Sequence changes in an antibody Fv designed against a DUF4224 domain-containing protein

The target is a DUF4224 domain-containing protein from Xanthomonadaceae.

Target sequence: MSGEVLTFEDLRRLCAPIGPSPRTATVVRWANDQGIRYKYDGRGGIWTTLDALNAALGLQQHNDIEMDTEQELM

Starting Fv, numbered sequentially along each chain (H: marks heavy-chain residues, L: marks light-chain residues, and target residues have no prefix): VH: QVQLQQSGPRLVRPSQTLSLTCAISGDSITSSGSDWSWIRQSPSRGLEWLGRTTAGSELWNKYAVSVESRITVNPDTSRNQFTLQLNSVTPEDTALYYCARMGESGDNGDPPNYWGQGTLVTVSS VL: QSALTQPASVSGSPGQSITISCTGTSSDGRGLVFVHWYQQHPDKAPKVLLYENSKRPSGVSSRFSGSKSGNTASLTISGLQAEDQADYHCQSDADDTSLVFGGGTKLTVL

Co-folded model of the target and the binder:
Amino acid sequence: MSGEVLTFEDLRRLCAPIGPSPRTATVVRWANDQGIRYKYDGRGGIWTTLDALNAALGLQQHNDIEMDTEQELM
Amino acid sequence: QVQLQQSGPRLVRPSQTLSLTCAISGDSITSSGSDWSWIRQSPSRGLEWLGRTTAGSELWNKYAVSVESRITVNPDTSRNQFTLQLNSVTPEDTALYYCARMGESGDNGDPPNYWGQGTLVTVSS
Amino acid sequence: QSALTQPASVSGSPGQSITISCTGTSSDGRGLVFVHWYQQHPDKAPKVLLYENSKRPSGVSSRFSGSKSGNTASLTISGLQAEDQADYHCQSDADDTSLVFGGGTKLTVL
């Protein structure tokens, strides 16, 4: 279930590994585009887990395979 | 305390270049997470964001589409200031011009909210 | 033209509550993530009133609150006071790298 936590700084760096730090709305929009589930961290950023990141990459548990629709968890 | 002081001409003729300077005191143009912008305001169009510079390890200027062919924003880290150059002006560029520090709160704070005093620029033949 | 639509004016009496709307999408057709609000008194620069839809900077009264549902953000001012008479602007990201303001709303306190 739980894995390593990815903080906002981790996600910001994944969103833009080179160049200036992206704006917060850009990181959020990027996470949405990548299908990364996340929570707001109470200071305007977001956080997630390694499991959520892996799920977005297609490296996840196969619970979703049993569902009729591919995006019911969204 | 952070202050932004604007300077530049108030009257510019059509087809010429509008140039304004924003000097920063009480903070550095290279402060982390900072976004140094030019914004103008007119009765007909309200507030319009024109462009910004971010003074990181690589400067990533960005300009509003409506002016991107005519605008340059230049940071000068040695003088702790940034400038606006808007080429080929017309009377439609008449407005009150502001420089501003528009950043995000980052991890731990309120967003920065510092604006220059405003410069009313008239473009007239 | 601005991609964010605000009413041109609203009015209220002292002690009442009013709500100012801000509706739109970014210029690239994607939905809004964050909407920020600025208050501007006459002959003054705007100042941040709310950020990231609903957060208040230090020193901003709790009479100011915000929300966003879909592509519509709302600023609510409760317990209206004479000094609340000002222009109010919403602002969002137009795309990944650009900003956009709404057309502004003039609030009159009667």

All structures and binding effects described here are computed predictions rather than measurements.

Trial 1 changes H:arginine 52 to leucine, and predicted binding is reduced. H:Arg52 lies in CDR-H2, close to the like charge of target Arg23. Leucine removes that apparent repulsion, yet the variant cannot be placed reliably on the target. The starting Fv remains the parent sequence, on which the next change is made.

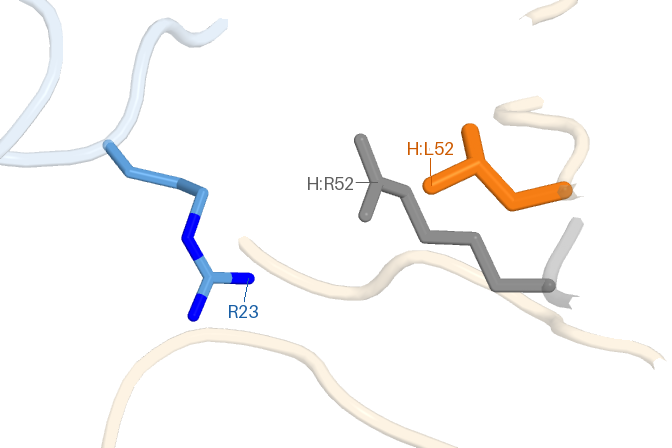
H:arginine 52 to leucine is shown beside target Arg23, with the old side chain in gray, the new one in orange and the target in blue. These views use one predicted model apiece and draw its polar contacts as dashes; some don't hold up in repeat predictions, and the text doesn't count them.

In trial 2, H:arginine 52 to tyrosine is predicted to diminish binding. An aromatic ring and hydroxyl in place of the charge near target Arg23 also leave the binding mode uncertain. The contacts explain neither result, although arginine may help to organize the neighboring antibody loops.

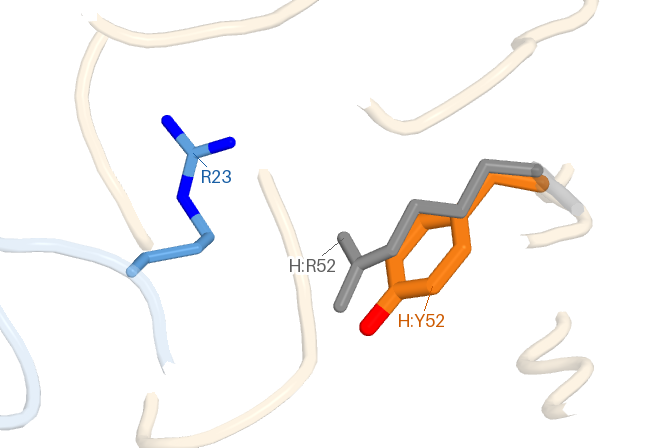
H:arginine 52 to tyrosine is overlaid on the parent pose near target Arg23.

Trial 3 converts H:aspartate 35 to lysine and lowers predicted binding. In the parent sequence, this CDR-H1 aspartate forms a salt bridge with target Arg23, whereas the variant has no dependable modelled arrangement. Reversing the charge probably turns an attraction into a repulsion.

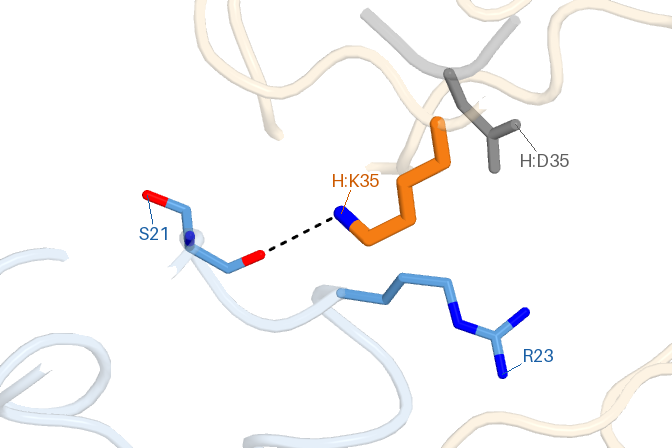
H:aspartate 35 to lysine is shown with target Ser21 and Arg23.

With H:aspartate 107 to proline in trial 4, predicted binding is reduced. The aspartate, in CDR-H3, only grazes target Arg43, and the proline variant yields no well-defined complex. So slight a contact hardly explains the loss, which may instead reflect proline restricting the loop and removing a backbone hydrogen-bond donor.

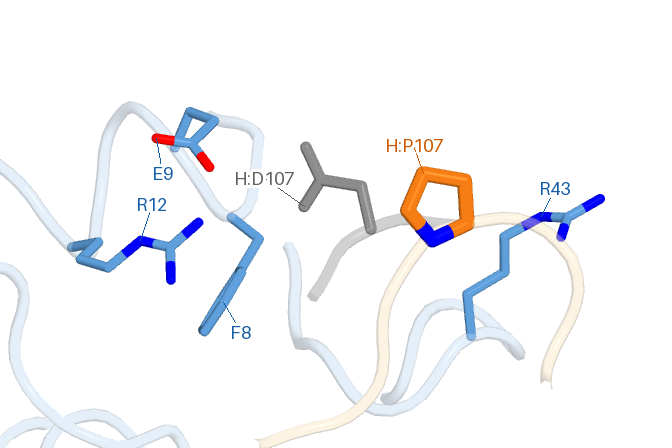
H:aspartate 107 to proline is superimposed on the parent pose, with target Phe8, Glu9, Arg12 and Arg43.

Trial 5, L:aspartate 96 to leucine, is predicted to diminish binding. The backbone of this CDR-L3 residue hydrogen-bonds to target Thr26, but after the change the position of the Fv is uncertain. Leucine offers the same backbone groups, so the aspartate side chain may matter indirectly, by supporting the shape of the loop.

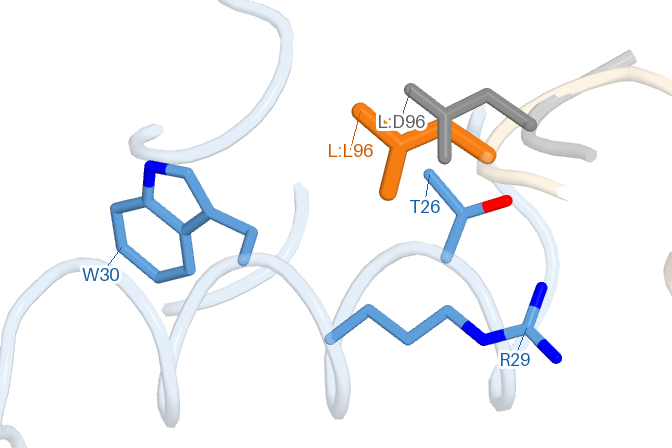
L:aspartate 96 to leucine appears with target Thr26, Arg29 and Trp30.

Changing H:tryptophan 60 to isoleucine in trial 6 reduces predicted binding. The CDR-H2 tryptophan rests against target Gly19 and Pro20, and no reliable complex emerges with isoleucine. A broad, flat ring suits the exposed backbone and proline ring of such a loop, which a smaller aliphatic side chain probably covers less well.

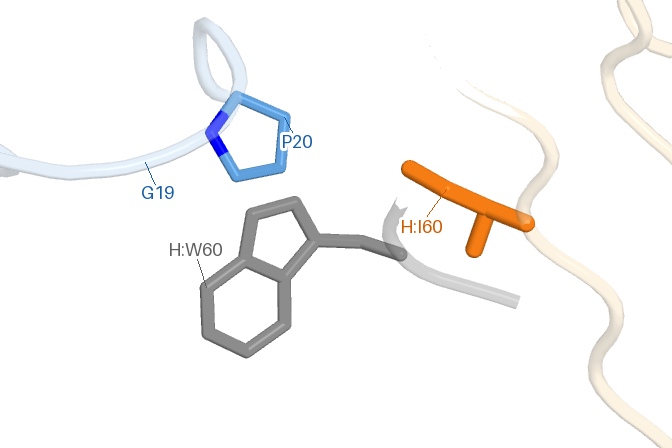
H:tryptophan 60 to isoleucine is shown next to target Gly19 and Pro20.

In trial 7, L:threonine 97 to aspartate is predicted to boost binding greatly. The threonine, in CDR-L3, has no persistent contact with the target. Aspartate lies against target Pro22 and Arg23 and hydrogen-bonds to Thr26 and the Arg23 backbone. Its carboxylate is a good acceptor and plausibly suits the donors near the start of this target helix. Elsewhere, L:Asp93 gains contact with Ala25, and the backbones of L:Asp93 and L:Ala94 bond to Arg29 in place of the L:Gly31 backbone. H:Glu104 loses its salt bridge with Arg23 and its packing against Thr24. This variant becomes the parent sequence.

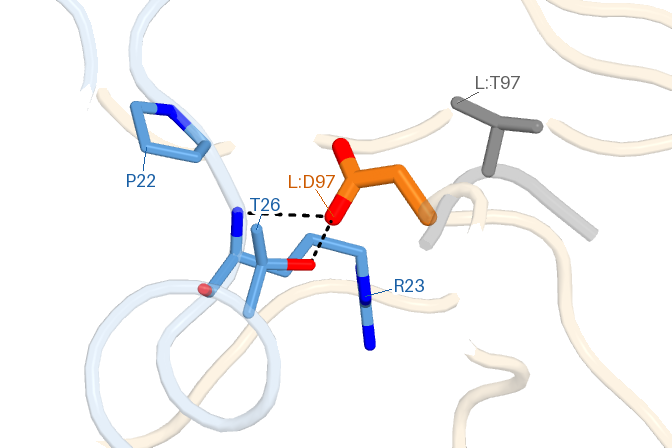
L:threonine 97 to aspartate is shown with target Pro22, Arg23 and Thr26.

Trial 8 changes L:aspartate 93 to proline, and predicted binding is sharply reduced. This CDR-L3 aspartate contacts target Arg23 and Ala25, pairs with the charge of Arg23 and bonds through its backbone to Arg29. The variant cannot be positioned with any certainty, perhaps because proline both removes the charge and constrains the backbone.

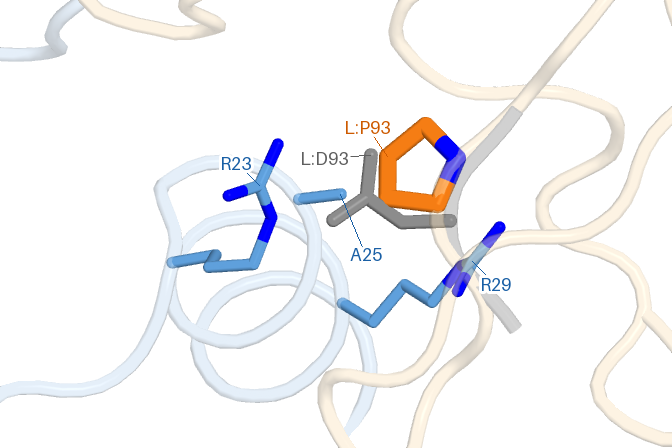
L:aspartate 93 to proline is overlaid on the parent pose beside target Arg23, Ala25 and Arg29.

The change in trial 9, H:aspartate 35 to tryptophan, is predicted to diminish binding substantially. Tryptophan still touches target Arg23 but cannot form the salt bridge. H:Glu104 also loses a hydrogen bond to Thr24, and H:Arg52 is no longer near Arg23. Together with the lysine result, this suggests that the position needs a compact acidic side chain.

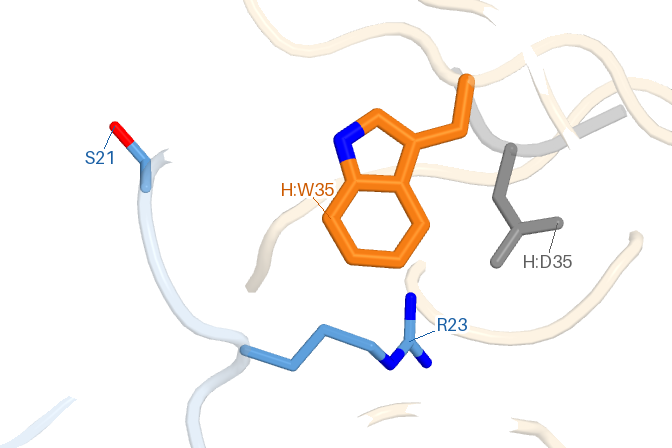
H:aspartate 35 to tryptophan appears alongside target Ser21 and Arg23.

In trial 10, L:aspartate 93 to isoleucine greatly reduces predicted binding. The aspartate's contacts with target Arg23, Ala25 and Arg29 give way to an ill-defined complex. Because isoleucine has an ordinary backbone, proline's rigidity is unlikely to be the whole explanation at this site, and a small, charged side chain appears to be preferred.

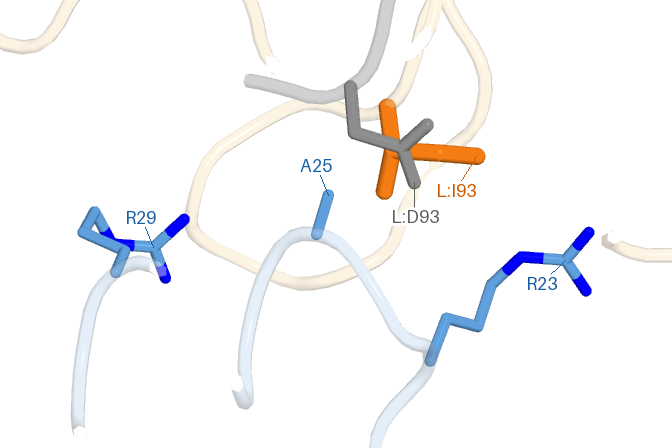
L:aspartate 93 to isoleucine is shown with target Arg23, Ala25 and Arg29.

Trial 11 converts H:tryptophan 60 to leucine, with a large fall in predicted binding. The Fv adopts a different pose, in which leucine meets target Val28, Tyr40 and Gly45 instead of Gly19 and Pro20. These new contacts evidently do not compensate. Both aliphatic replacements suggest that the tryptophan ring helps to hold the original orientation.

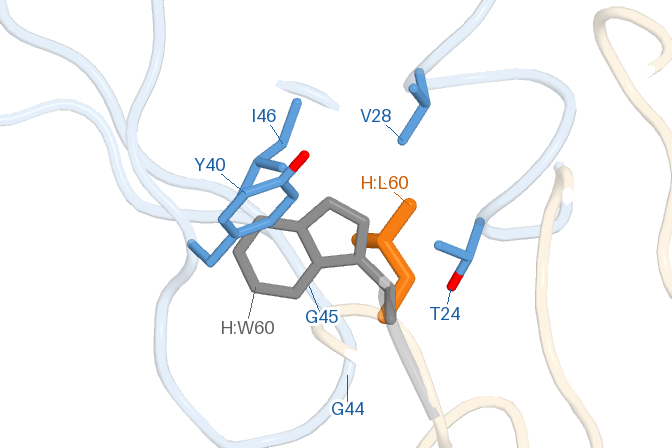
H:tryptophan 60 to leucine is shown with the parent Fv laid onto the new pose, near target residues including Val28, Tyr40 and Gly45.

With H:methionine 102 to arginine in trial 12, predicted binding is improved. The CDR-H3 methionine bonds through its backbone to target Arg23, whereas arginine lies against Arg23 despite their like charges. Arginine side chains can stack, particularly when nearby acids offset their charge, but the benefit may also come from adjustments around them. The H:Gly103 backbone now bonds to Arg23, and H:Glu104 gains a salt bridge with Arg12, although it approaches the like-charged Glu9 and loses a hydrogen bond to Thr24. Target Arg23 is no longer close to H:Arg52 and loses its salt bridge with L:Asp93. The change is carried into the parent sequence.

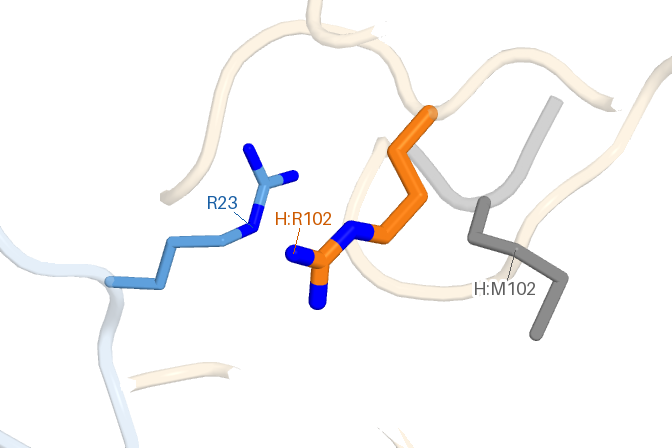
H:methionine 102 to arginine is shown beside target Arg23.

Trial 13, L:phenylalanine 34 to arginine, is predicted to diminish binding markedly. The CDR-L1 phenylalanine sits against target Thr24, Tyr40 and Gly44, while the variant has no trustworthy placement. A flexible, charged side chain is probably a poor substitute for an aromatic ring on this uncharged patch.

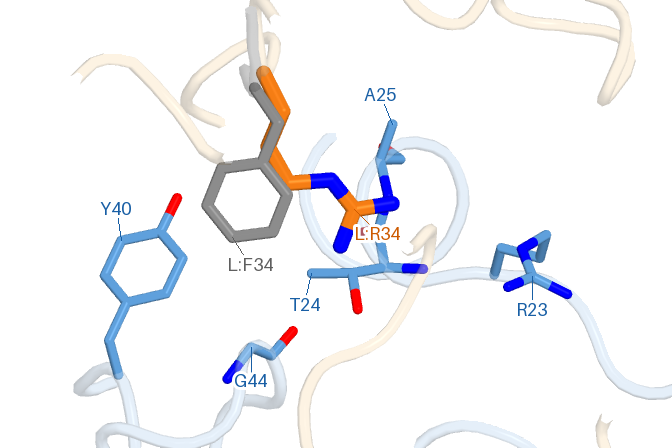
L:phenylalanine 34 to arginine is superimposed on the parent pose, with target residues including Thr24, Tyr40 and Gly44.

Changing L:valine 33 to tryptophan in trial 14 strongly reduces predicted binding. The CDR-L1 valine fits against Ala25, Val28 and Arg29 on one face of a target helix. With tryptophan the Fv is repositioned, and the new side chain meets Pro20, Ser21, Pro22, Arg23 and Thr26. The original site may be too tight for so large a ring.

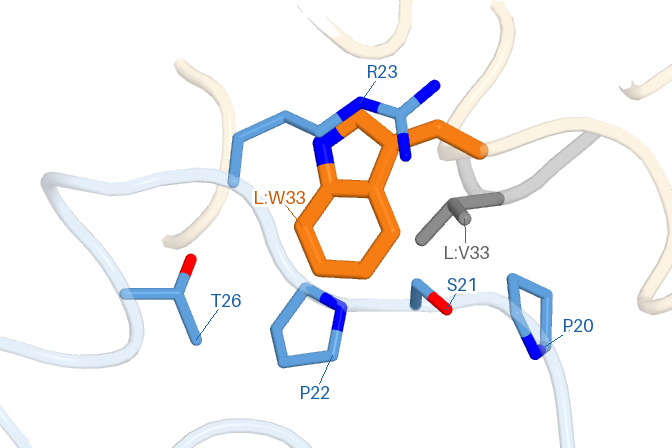
L:valine 33 to tryptophan is shown with the parent Fv laid onto the new pose, near target Pro20 to Arg23 and Thr26.

In trial 15, H:asparagine 108 to serine causes a large drop in predicted binding. The CDR-H3 asparagine lies against target Arg43, and their backbones share a hydrogen bond. Serine keeps no lasting target contact, and neighboring H:Asp107 also loses its backbone bond to Arg43. The asparagine side chain therefore seems to hold this segment where the backbones can pair.

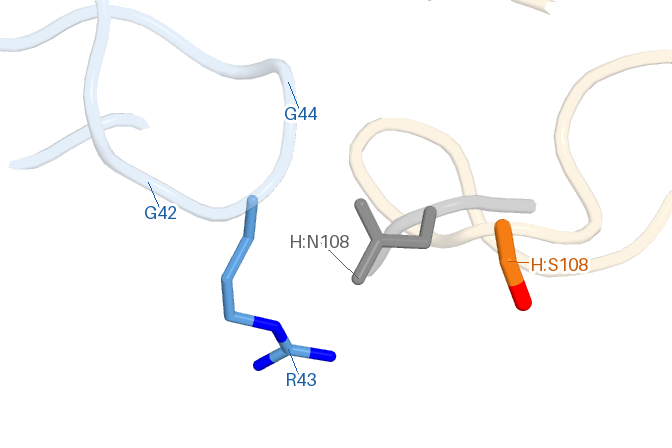
H:asparagine 108 to serine appears with target Gly42, Arg43 and Gly44.

Trial 16 changes L:alanine 94 to glycine and is predicted to boost binding. In the current parent sequence, this CDR-L3 alanine only brushes target Thr26 and Arg29, whereas glycine makes a backbone hydrogen bond to Arg29. Removing the methyl group may give the loop the room or flexibility to form it. L:Asp93 gains packing against Ala25, while L:Asp95 loses a backbone bond to Thr26 and a salt bridge with Arg29. The change is retained.

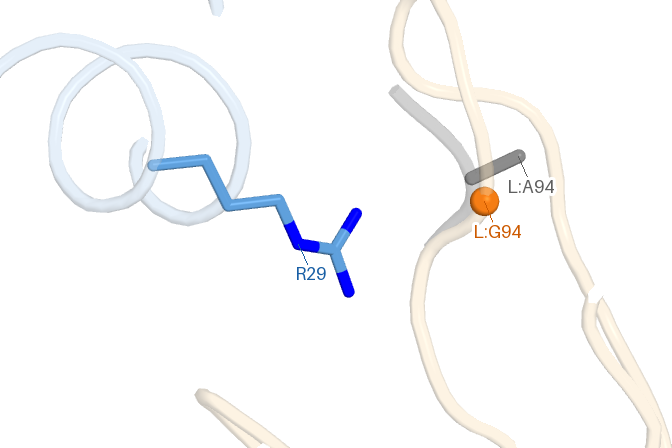
L:alanine 94 to glycine is shown next to target Arg29.

The best design overall combines L:threonine 97 to aspartate, H:methionine 102 to arginine and L:alanine 94 to glycine. Its predicted binding is greatly improved over the starting Fv, and its interface is modelled with confidence.

Final sequence: VH: QVQLQQSGPRLVRPSQTLSLTCAISGDSITSSGSDWSWIRQSPSRGLEWLGRTTAGSELWNKYAVSVESRITVNPDTSRNQFTLQLNSVTPEDTALYYCARRGESGDNGDPPNYWGQGTLVTVSS VL: QSALTQPASVSGSPGQSITISCTGTSSDGRGLVFVHWYQQHPDKAPKVLLYENSKRPSGVSSRFSGSKSGNTASLTISGLQAEDQADYHCQSDGDDDSLVFGGGTKLTVL

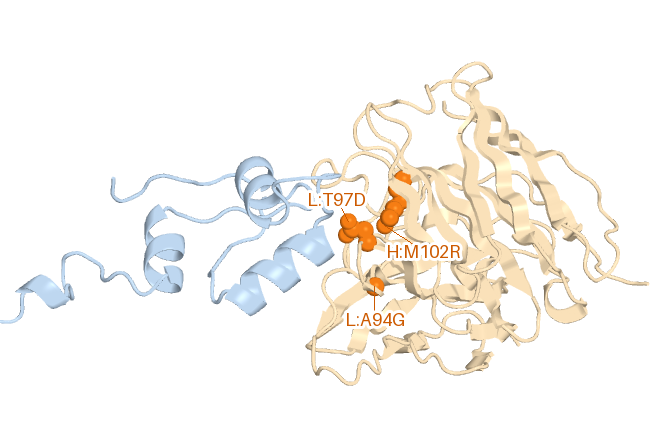
The whole final complex is shown with the target in pale blue, the Fv in pale orange and the side chains that differ from the start as orange spheres.

The predictions favor a binder that surrounds target Arg23 with acidic side chains and backbone hydrogen bonds. H:Asp35 and H:Asp110 supply the salt bridges, and H:Gly33, H:Gly103 and H:Gly109 supply the backbone contacts. In that setting, H:Arg102 is preferred to methionine despite its charge. Along the adjoining target helix, the preferred residues are small: L:Asp97 as an acceptor for Thr26 and the Arg23 backbone, L:Asp93 and L:Gly94 with their backbones toward Arg29, and the nonpolar L:Val33 against the helix face. The target loops favor aromatic rings, H:Trp60 at Gly19 and Pro20 and L:Phe34 at Tyr40 and Gly44, together with H:Asn108 at Arg43.

The predictions argue against basic or nonpolar replacements for the tested aspartates, loss of either aromatic ring, a bulky ring in place of L:Val33, and shortening H:Asn108 to serine. They also favor keeping H:Arg52 over leucine or tyrosine, so a like charge near target Arg23 is not by itself a reason to replace a residue.